Q: The target is a type II toxin-antitoxin system RelE/ParE family toxin from an unclassified Cenarchaeum.

Target sequence: MTSEVKWILVQSRQYEKHRKRYQHDQNVSKTLCERLKSLQDAKDPERLGDIKVGPLNGAYGTRLSKSVRLLFMVDRGAKIIRLLGIGDHKNVYHHD

Starting nanobody, numbered sequentially: QVQLVESGGGLVQAGDSLRLSCAASGRTFSINVVAWFRQAPGKEREFVAAINLNIPLTYYADSVRGRFTISKDNAKNTVNLRMNSLKSEDTAIYYCAASSGRFNEYLLKPSFYNYWGQGTQVTVSS

This is the structural model for those sequences.
């Protein structure tokens, strides 16, 4: 009943490009795995991130390390979470 | 061409555990997603669980979440489905399926998957 919302995590091309850049960073990769599992199982995945403003208005970010963030969006109508990117806070919006 | 072979099916009692394995051969370098589906008599094939082979990202059908675990065994190059707390409703032919696609909106649809095994029977007696 309370777990009726199950999210498919949709991997964008940009997200996969970014993820590959960090694949050998053991701390980022481990934390990414933990965050993805938490997002999948969350009733309100928005609460697991901070809302972003500017060009990515409506997106959320959650920390993977001191400087690295995972960006995502929640589409409640489709019951999906779109993984938008991974990167340094300043770069994830502007480089990829 | 990719070939998938399931193993590990059998007859068990309700409450028991069972482990299915999916072995892949052929041109497997392009496979990104492996999933298990099941089909009970008179029903359509339904999604059970999926795993992304490039990052440990999994997804489960609601009916099995918390009871079943999909995982990759790197030593044996298999994708396994550990099924705990089995119920009579879990009785079905279990199929391994593989796709070259990314996790996306169609993950639960059989049409997302390019390759299929022949299936292994799991029977759970009450």
């Amino acid at each position: 009943m309370t777990s009726e919302v199950k999210w498919i995590l949709v991997q964008s091309r940009q997200y996969e490009k970014h993820r590959k850049r960090y694949q050998h960073d053991q701390n980022v990769s481990k934390t990414l795995c933990e965050r993805l599992k938490s997002l999948q199982d969350a009733k309100d995945p928005e609460r697991l991130g901070d809302i972003k403003v500017g060009p990515l208005n409506g997106a959320y970010g959650t920390r993977l390390s001191k400087s690295v963030r995972l960006l995502f969006m929640v589409d409640r109508g489709a019951k999906i979470i779109r993984l938008l990117g991974i990167g340094d806070h300043k770069n994830v919006y502007h480089h990829d | 061409q990719v070939q998938l072979v399931e193993s590990g099916g059998g007859l068990v009692q309700a409450g028991d555990s069972l482990r299915l394995s999916c072995a892949a051969s052929g041109r497997t370098f392009s496979i990104n997603v492996v999933a298990w589906f099941r089909q009970a008599p008179g029903k359509e094939r339904e999604f059970v669980a999926a795993i992304n082979l490039n990052i440990p990202l999994t997804y489960y059908a609601d009916s099995v979440r918390g009871r079943f675990t999909i995982s990759k065994d790197n030593a044996k190059n298999t994708v396994n489905l550990r099924m705990n707390s089995l119920k009579s409703e879990d009785t079905a032919i279990y199929y391994c399926a593989a796709s070259s696609g990314r996790f996306n909106e169609y993950l639960l649809k059989p049409s997302f998957y390019n390759y299929w095994g022949q299936g292994t029977q799991v029977t759970v007696s009450s």

Every structure and binding outcome here is a computational prediction, not a measurement.

What does the binder edit Y59Q do in the first round?

A: Predicted binding is sharply reduced. In the parent, the best design so far, this CDR2 tyrosine rests against target K6, W7 and I8. Glutamine probably cannot replace the ring's broad surface, and the variant has no reliable pose.

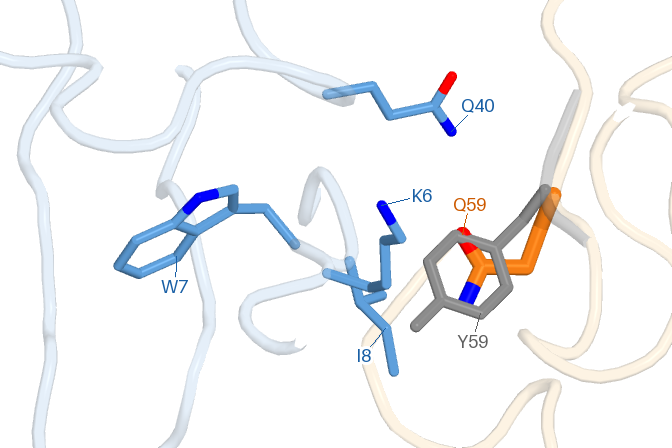
Y59Q overlaid on the parent's pose near target K6, W7, I8 and Q40, with old side chains gray, new ones orange and target residues blue. Dashes in these pictures mark polar contacts in a single prediction; the text goes by what most predictions agree on, which may be fewer bonds.

Q: What about F103Y with N104D, in CDR3?

A: Predicted binding is essentially unchanged, so the parent stays. F103 packs and hydrogen-bonds with target Q11, whereas Y103 makes no lasting contact, and position 104 only grazes the target either way. The pose shifts, bringing binder I55 against target L9, Q11 and L83, which may offset the losses.

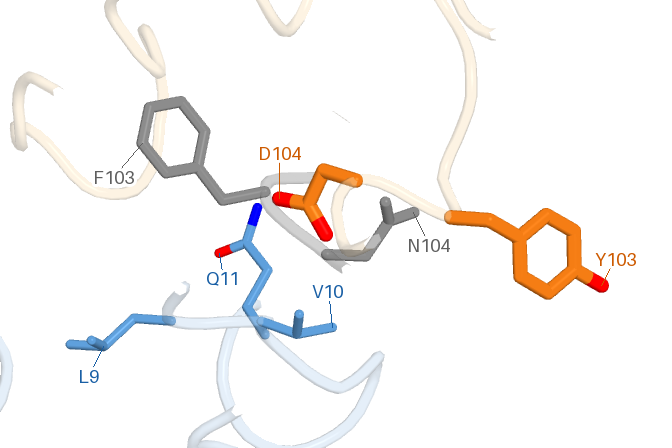
F103Y and N104D beside target L9, V10 and Q11, with the old binder overlaid on the new pose.

Q: And E105Q?

A: Predicted binding is greatly reduced, with no dependable pose. In CDR3, E105 lies against target V10 and I80 and forms a salt bridge with target R82. Glutamine is similar in size but neutral, suggesting that the charge matters.

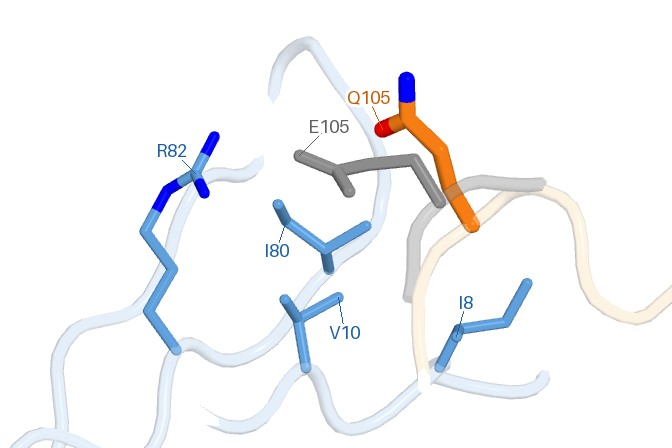
E105Q near target I8, V10, I80 and R82.

Q: How does N104T fare?

A: Predicted binding is greatly improved, and this becomes the parent. Like the asparagine, threonine only brushes the target's strand around I8 and V10. The pose shifts: binder I55 gains target L9, V10 and Q11, while binder N52, P56 and Y59 lose contacts with target Q11, C33 and K6, respectively. Round two shifts similarly without benefit, so these contacts do not fully explain the gain.

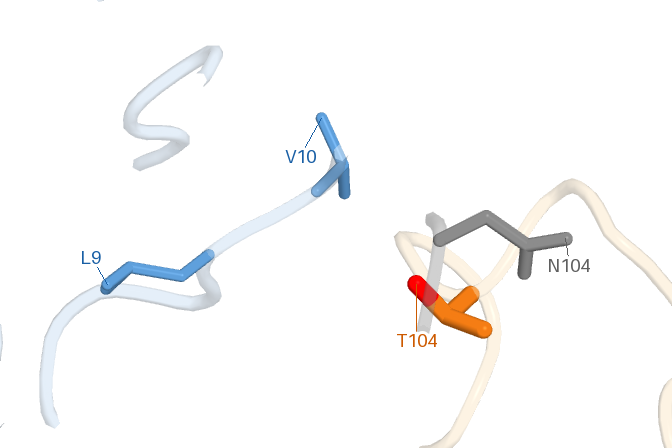
N104T beside target L9 and V10.

Q: Next, N54E with E105N?

A: Predicted binding is strongly reduced. In CDR2, N54 skims target Q11, while E54 forms a salt bridge with target R19. Binder T104 also gains a backbone hydrogen bond from target L9. However, the shorter N105 only grazes target V10 and I80, where glutamate packs. That loss may outweigh the gains, though the edits are not separated.

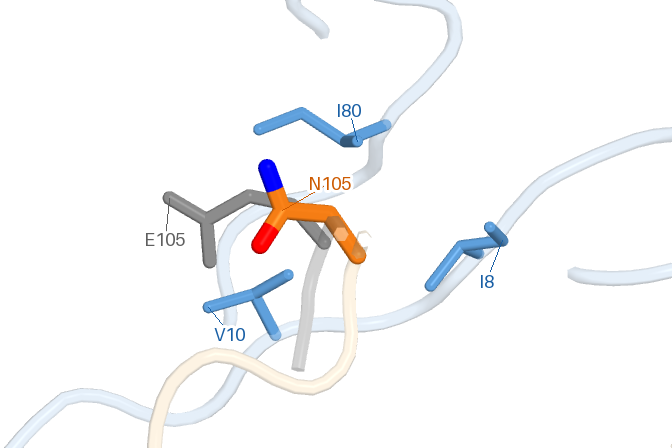
E105N near target I8, V10 and I80.

Q: Y59V with L108G?

A: Predicted binding is much reduced, and no convincing pose emerges. Y59 now packs against target I8 and hydrogen-bonds to the target's L9 backbone, while CDR3's L108 covers target V5 and I8. Valine lacks the hydroxyl and glycine has no side chain, so either could be responsible.

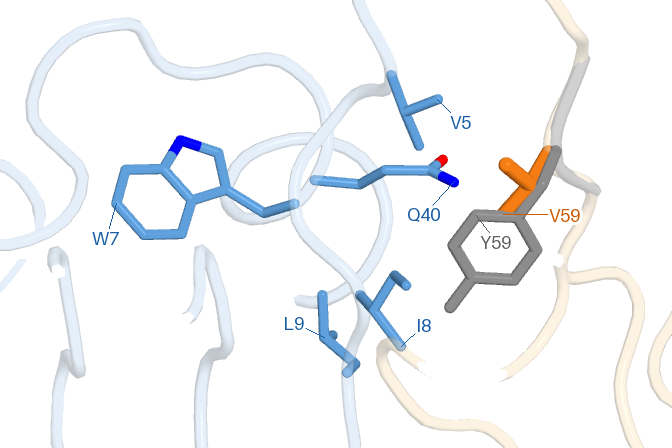
Y59V overlaid on the parent's pose near target V5, W7, I8, L9 and Q40.

Q: Y59A with R102G?

A: Again predicted binding is heavily reduced, leaving the pose uncertain. Besides the tyrosine ring, this removes a CDR3 arginine that lies against target R13 and pairs with E16 on the same helix. Both losses plausibly contribute.

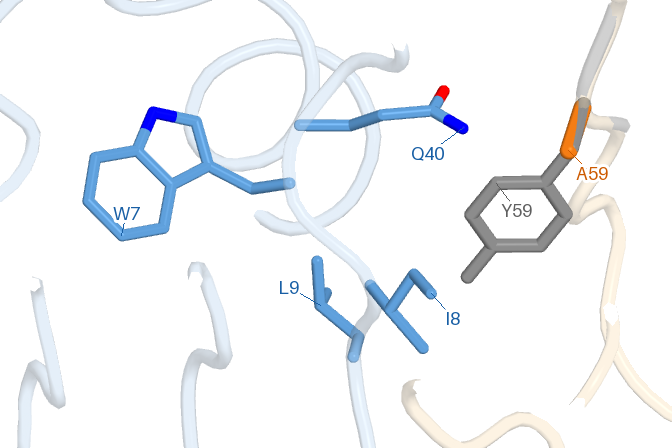
Y59A overlaid on the parent's pose near target W7, I8, L9 and Q40.

Q: What happens with T58L and L108I?

A: Predicted binding is markedly reduced. Position 58 in CDR2 keeps its backbone hydrogen bond to target Q40. I108 retains target V5 but loses I8, perhaps because isoleucine branches closer to the backbone. Neither edit can be singled out.

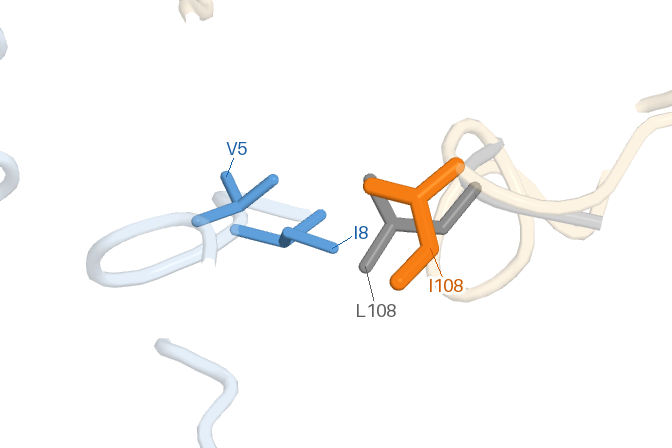
L108I beside target V5 and I8.

Q: I55F with E105I?

A: The pair leaves predicted binding greatly reduced, without a trustworthy pose. CDR2's I55 fits against target L9, V10, Q11 and L83, where a rigid ring may be too bulky. I105 gives up the glutamate's charge and reach near target V10 and I80.

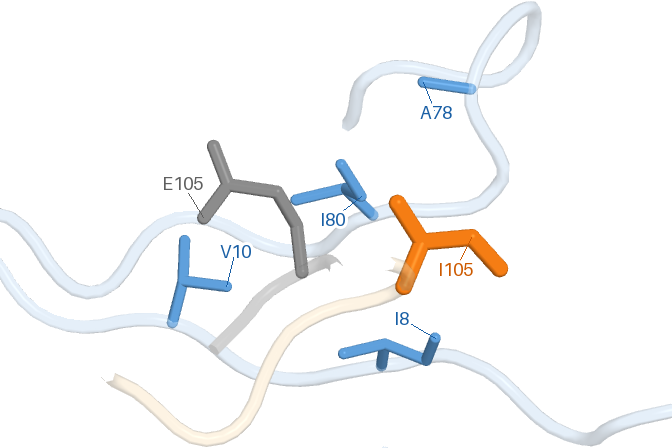
E105I overlaid on the parent's pose near target I8, V10, A78 and I80.

Q: Y59W with R102K?

A: Predicted binding is sharply reduced, and the pose is unresolved, although both edits are conservative. Tryptophan lacks tyrosine's hydroxyl for the target's L9 backbone, and lysine lacks arginine's flat, multi-donor tip for target R13 and E16. Ring or charge alone may be insufficient at one or both sites.

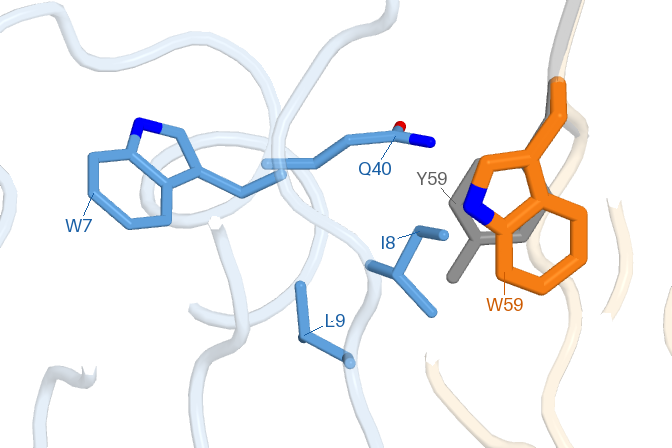
Y59W overlaid on the parent's pose near target W7, I8, L9 and Q40.

Q: I55S with L57S?

A: Predicted binding is far reduced, with no credible pose. These CDR2 residues both touch target L9, with I55 extending to target L83 and L57 to helical target residues L36, K37 and Q40. Small, polar serines probably leave this largely hydrophobic patch uncovered.

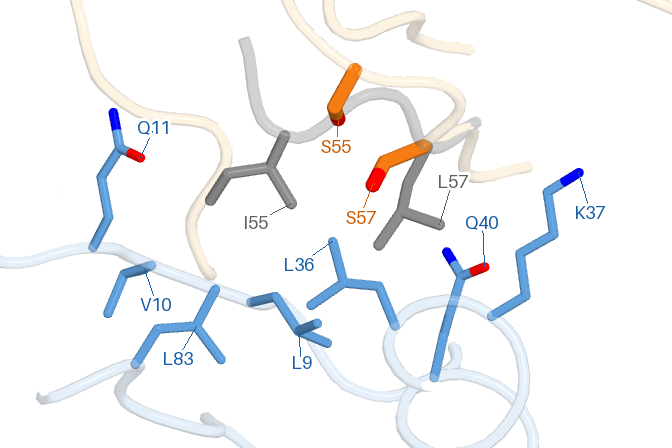
I55S and L57S overlaid on the parent's pose near target L9, V10, Q11, L36, K37, Q40 and L83.

Q: And L57P alone?

A: This single edit greatly reduces predicted binding, and no firm pose remains. Proline probably cannot span target L9 and L36 as leucine does, and it may also distort the loop.

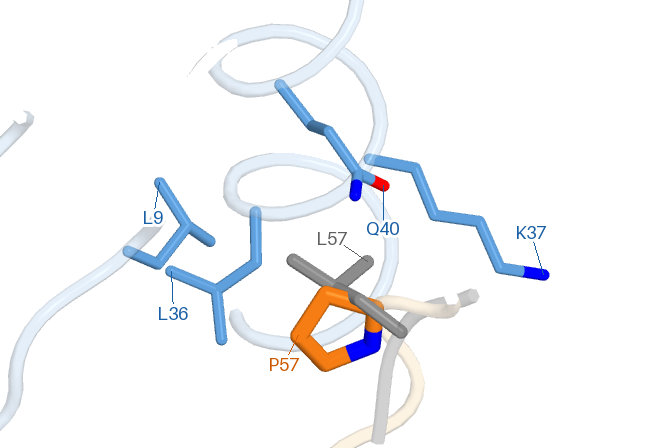
L57P near target L9, L36, K37 and Q40.

Q: What does Y106R do?

A: Predicted binding is strongly reduced, with no reliable pose. Y106 has no persistent target contact, so the interface offers no explanation. It might support CDR3's shape.

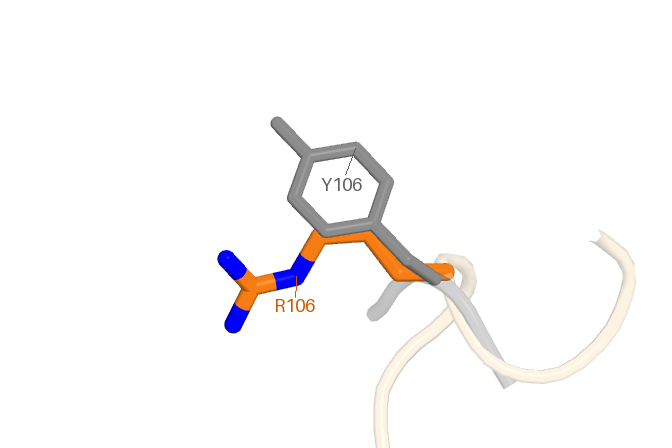
Y106R overlaid on the parent's pose, with no target residue close enough to show.

Q: N54G with I55L?

A: Predicted binding is improved, and the pair is carried forward. Where N54 only skims target Q11, the G54 backbone hydrogen-bonds to target R19. L55 keeps target L9, Q11 and L83, trades V10 for Y15, and adds backbone hydrogen bonds to target Y15 and R19. Binder N52 regains its bond to target Q11, while binder E105 loses target V10. Glycine's flexibility may let the loop settle against the helix, but the edits share the credit.

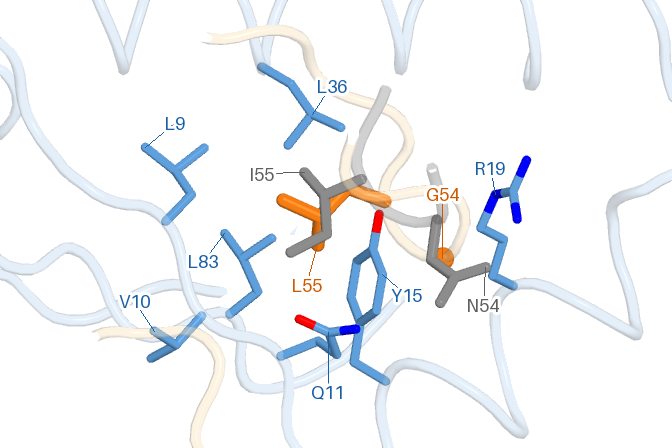
N54G and I55L near target L9, V10, Q11, Y15, R19, L36 and L83.

Q: How about R102W?

A: Predicted binding is greatly reduced. Tryptophan packs against target Q11, R13 and E16 and removes the like-charge pairing with R13, but it cannot form arginine's salt bridge to E16. Binder G54 also loses its bond to target R19. The salt bridge seems worth more than extra packing.

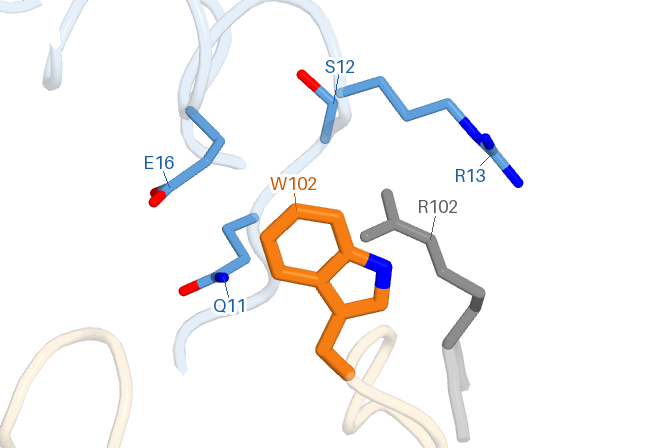
R102W near target Q11, S12, R13 and E16.

Q: L53N?

A: Predicted binding is sharply reduced. CDR2's L53 only brushes target R19, and asparagine makes no stable contact. Binder A61 gains target S3, but binder N52 loses its bond to target Q11, so the leucine may help position the loop.

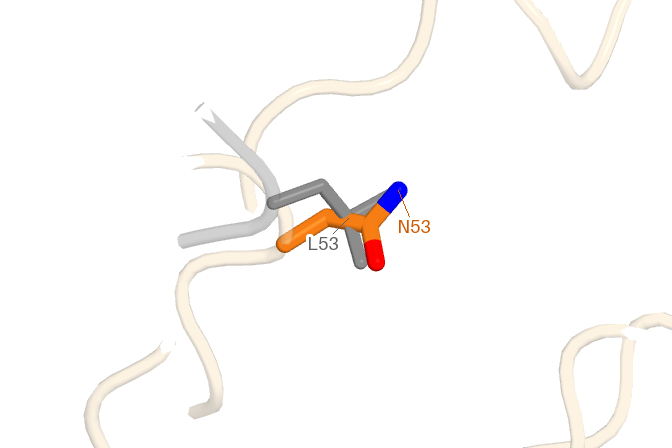
L53N, with no target residue close enough to show.

Q: L53F with T58P?

A: Here predicted binding is much reduced. F53 loses the light touch on target R19, and binder G54 loses its bond to that residue, though P58 keeps the backbone bond to target Q40. Either edit might reshape CDR2.

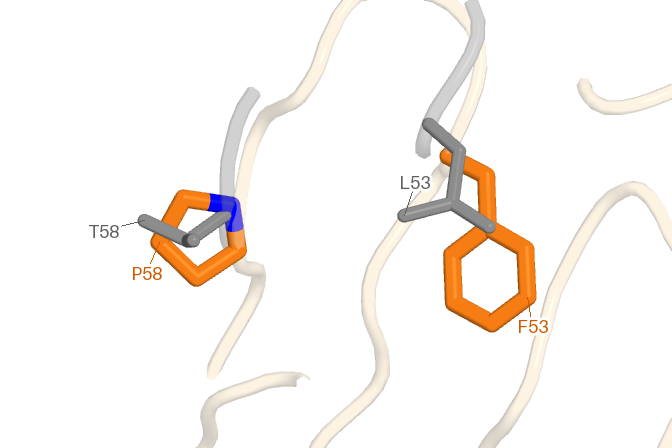
L53F and T58P, with no target residue close enough to show.

Q: L57V with R102A?

A: Predicted binding is heavily reduced. The shorter V57 keeps target L36 but loses L9 and Q40, and A102 gives up target R13 and the E16 salt bridge. Both losses probably matter.

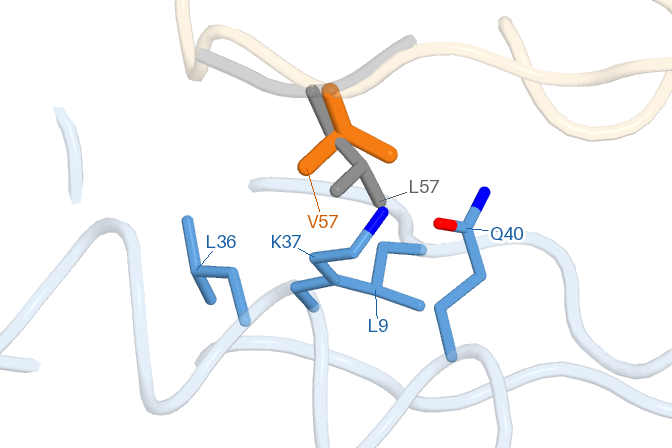
L57V near target L9, L36, K37 and Q40.

Q: Which design comes out best?

A: The one carrying N104T, N54G and I55L. Its predicted binding is greatly improved over the start, and its modelled interface is moderately confident.

Final sequence: QVQLVESGGGLVQAGDSLRLSCAASGRTFSINVVAWFRQAPGKEREFVAAINLGLPLTYYADSVRGRFTISKDNAKNTVNLRMNSLKSEDTAIYYCAASSGRFTEYLLKPSFYNYWGQGTQVTVSS

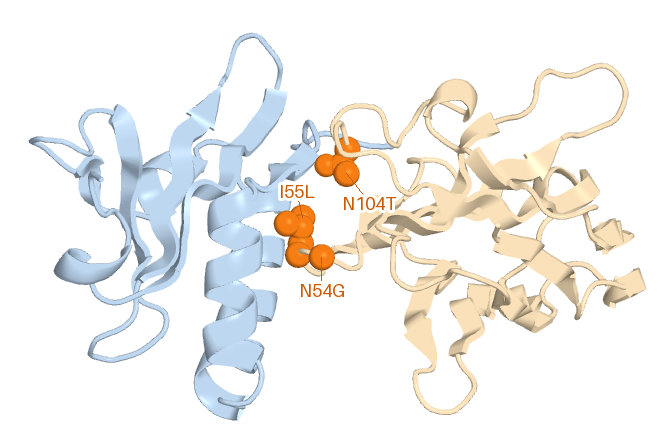
The final complex, with the target pale blue, the binder pale orange and side chains that differ from the start as orange spheres.

Q: What does this target want from a binder?

A: The predictions favor a CDR2 that covers the hydrophobic patch formed by target L9, Y15, L36 and L83, using leucines at 55 and 57. Glycine at 54, together with L55, offers backbone hydrogen bonds to target R19 and Y15, while binder N52 and T58 bond to target Q11 and Q40. Position 59 favors tyrosine, whose ring meets target I8 and whose hydroxyl can reach the L9 backbone.

In CDR3, they favor arginine at 102 for target E16, threonine at 104, glutamate at 105 beside target I80, and leucine at 108 against target I8.

They argue against shortening the hydrophobic side chains at 55 and 57, removing the charges at 102 and 105, and replacing L53 or Y106, which seem to matter despite little direct contact. Preferences drawn only from paired edits, including those at 54, 55, 58 and 108, are less certain.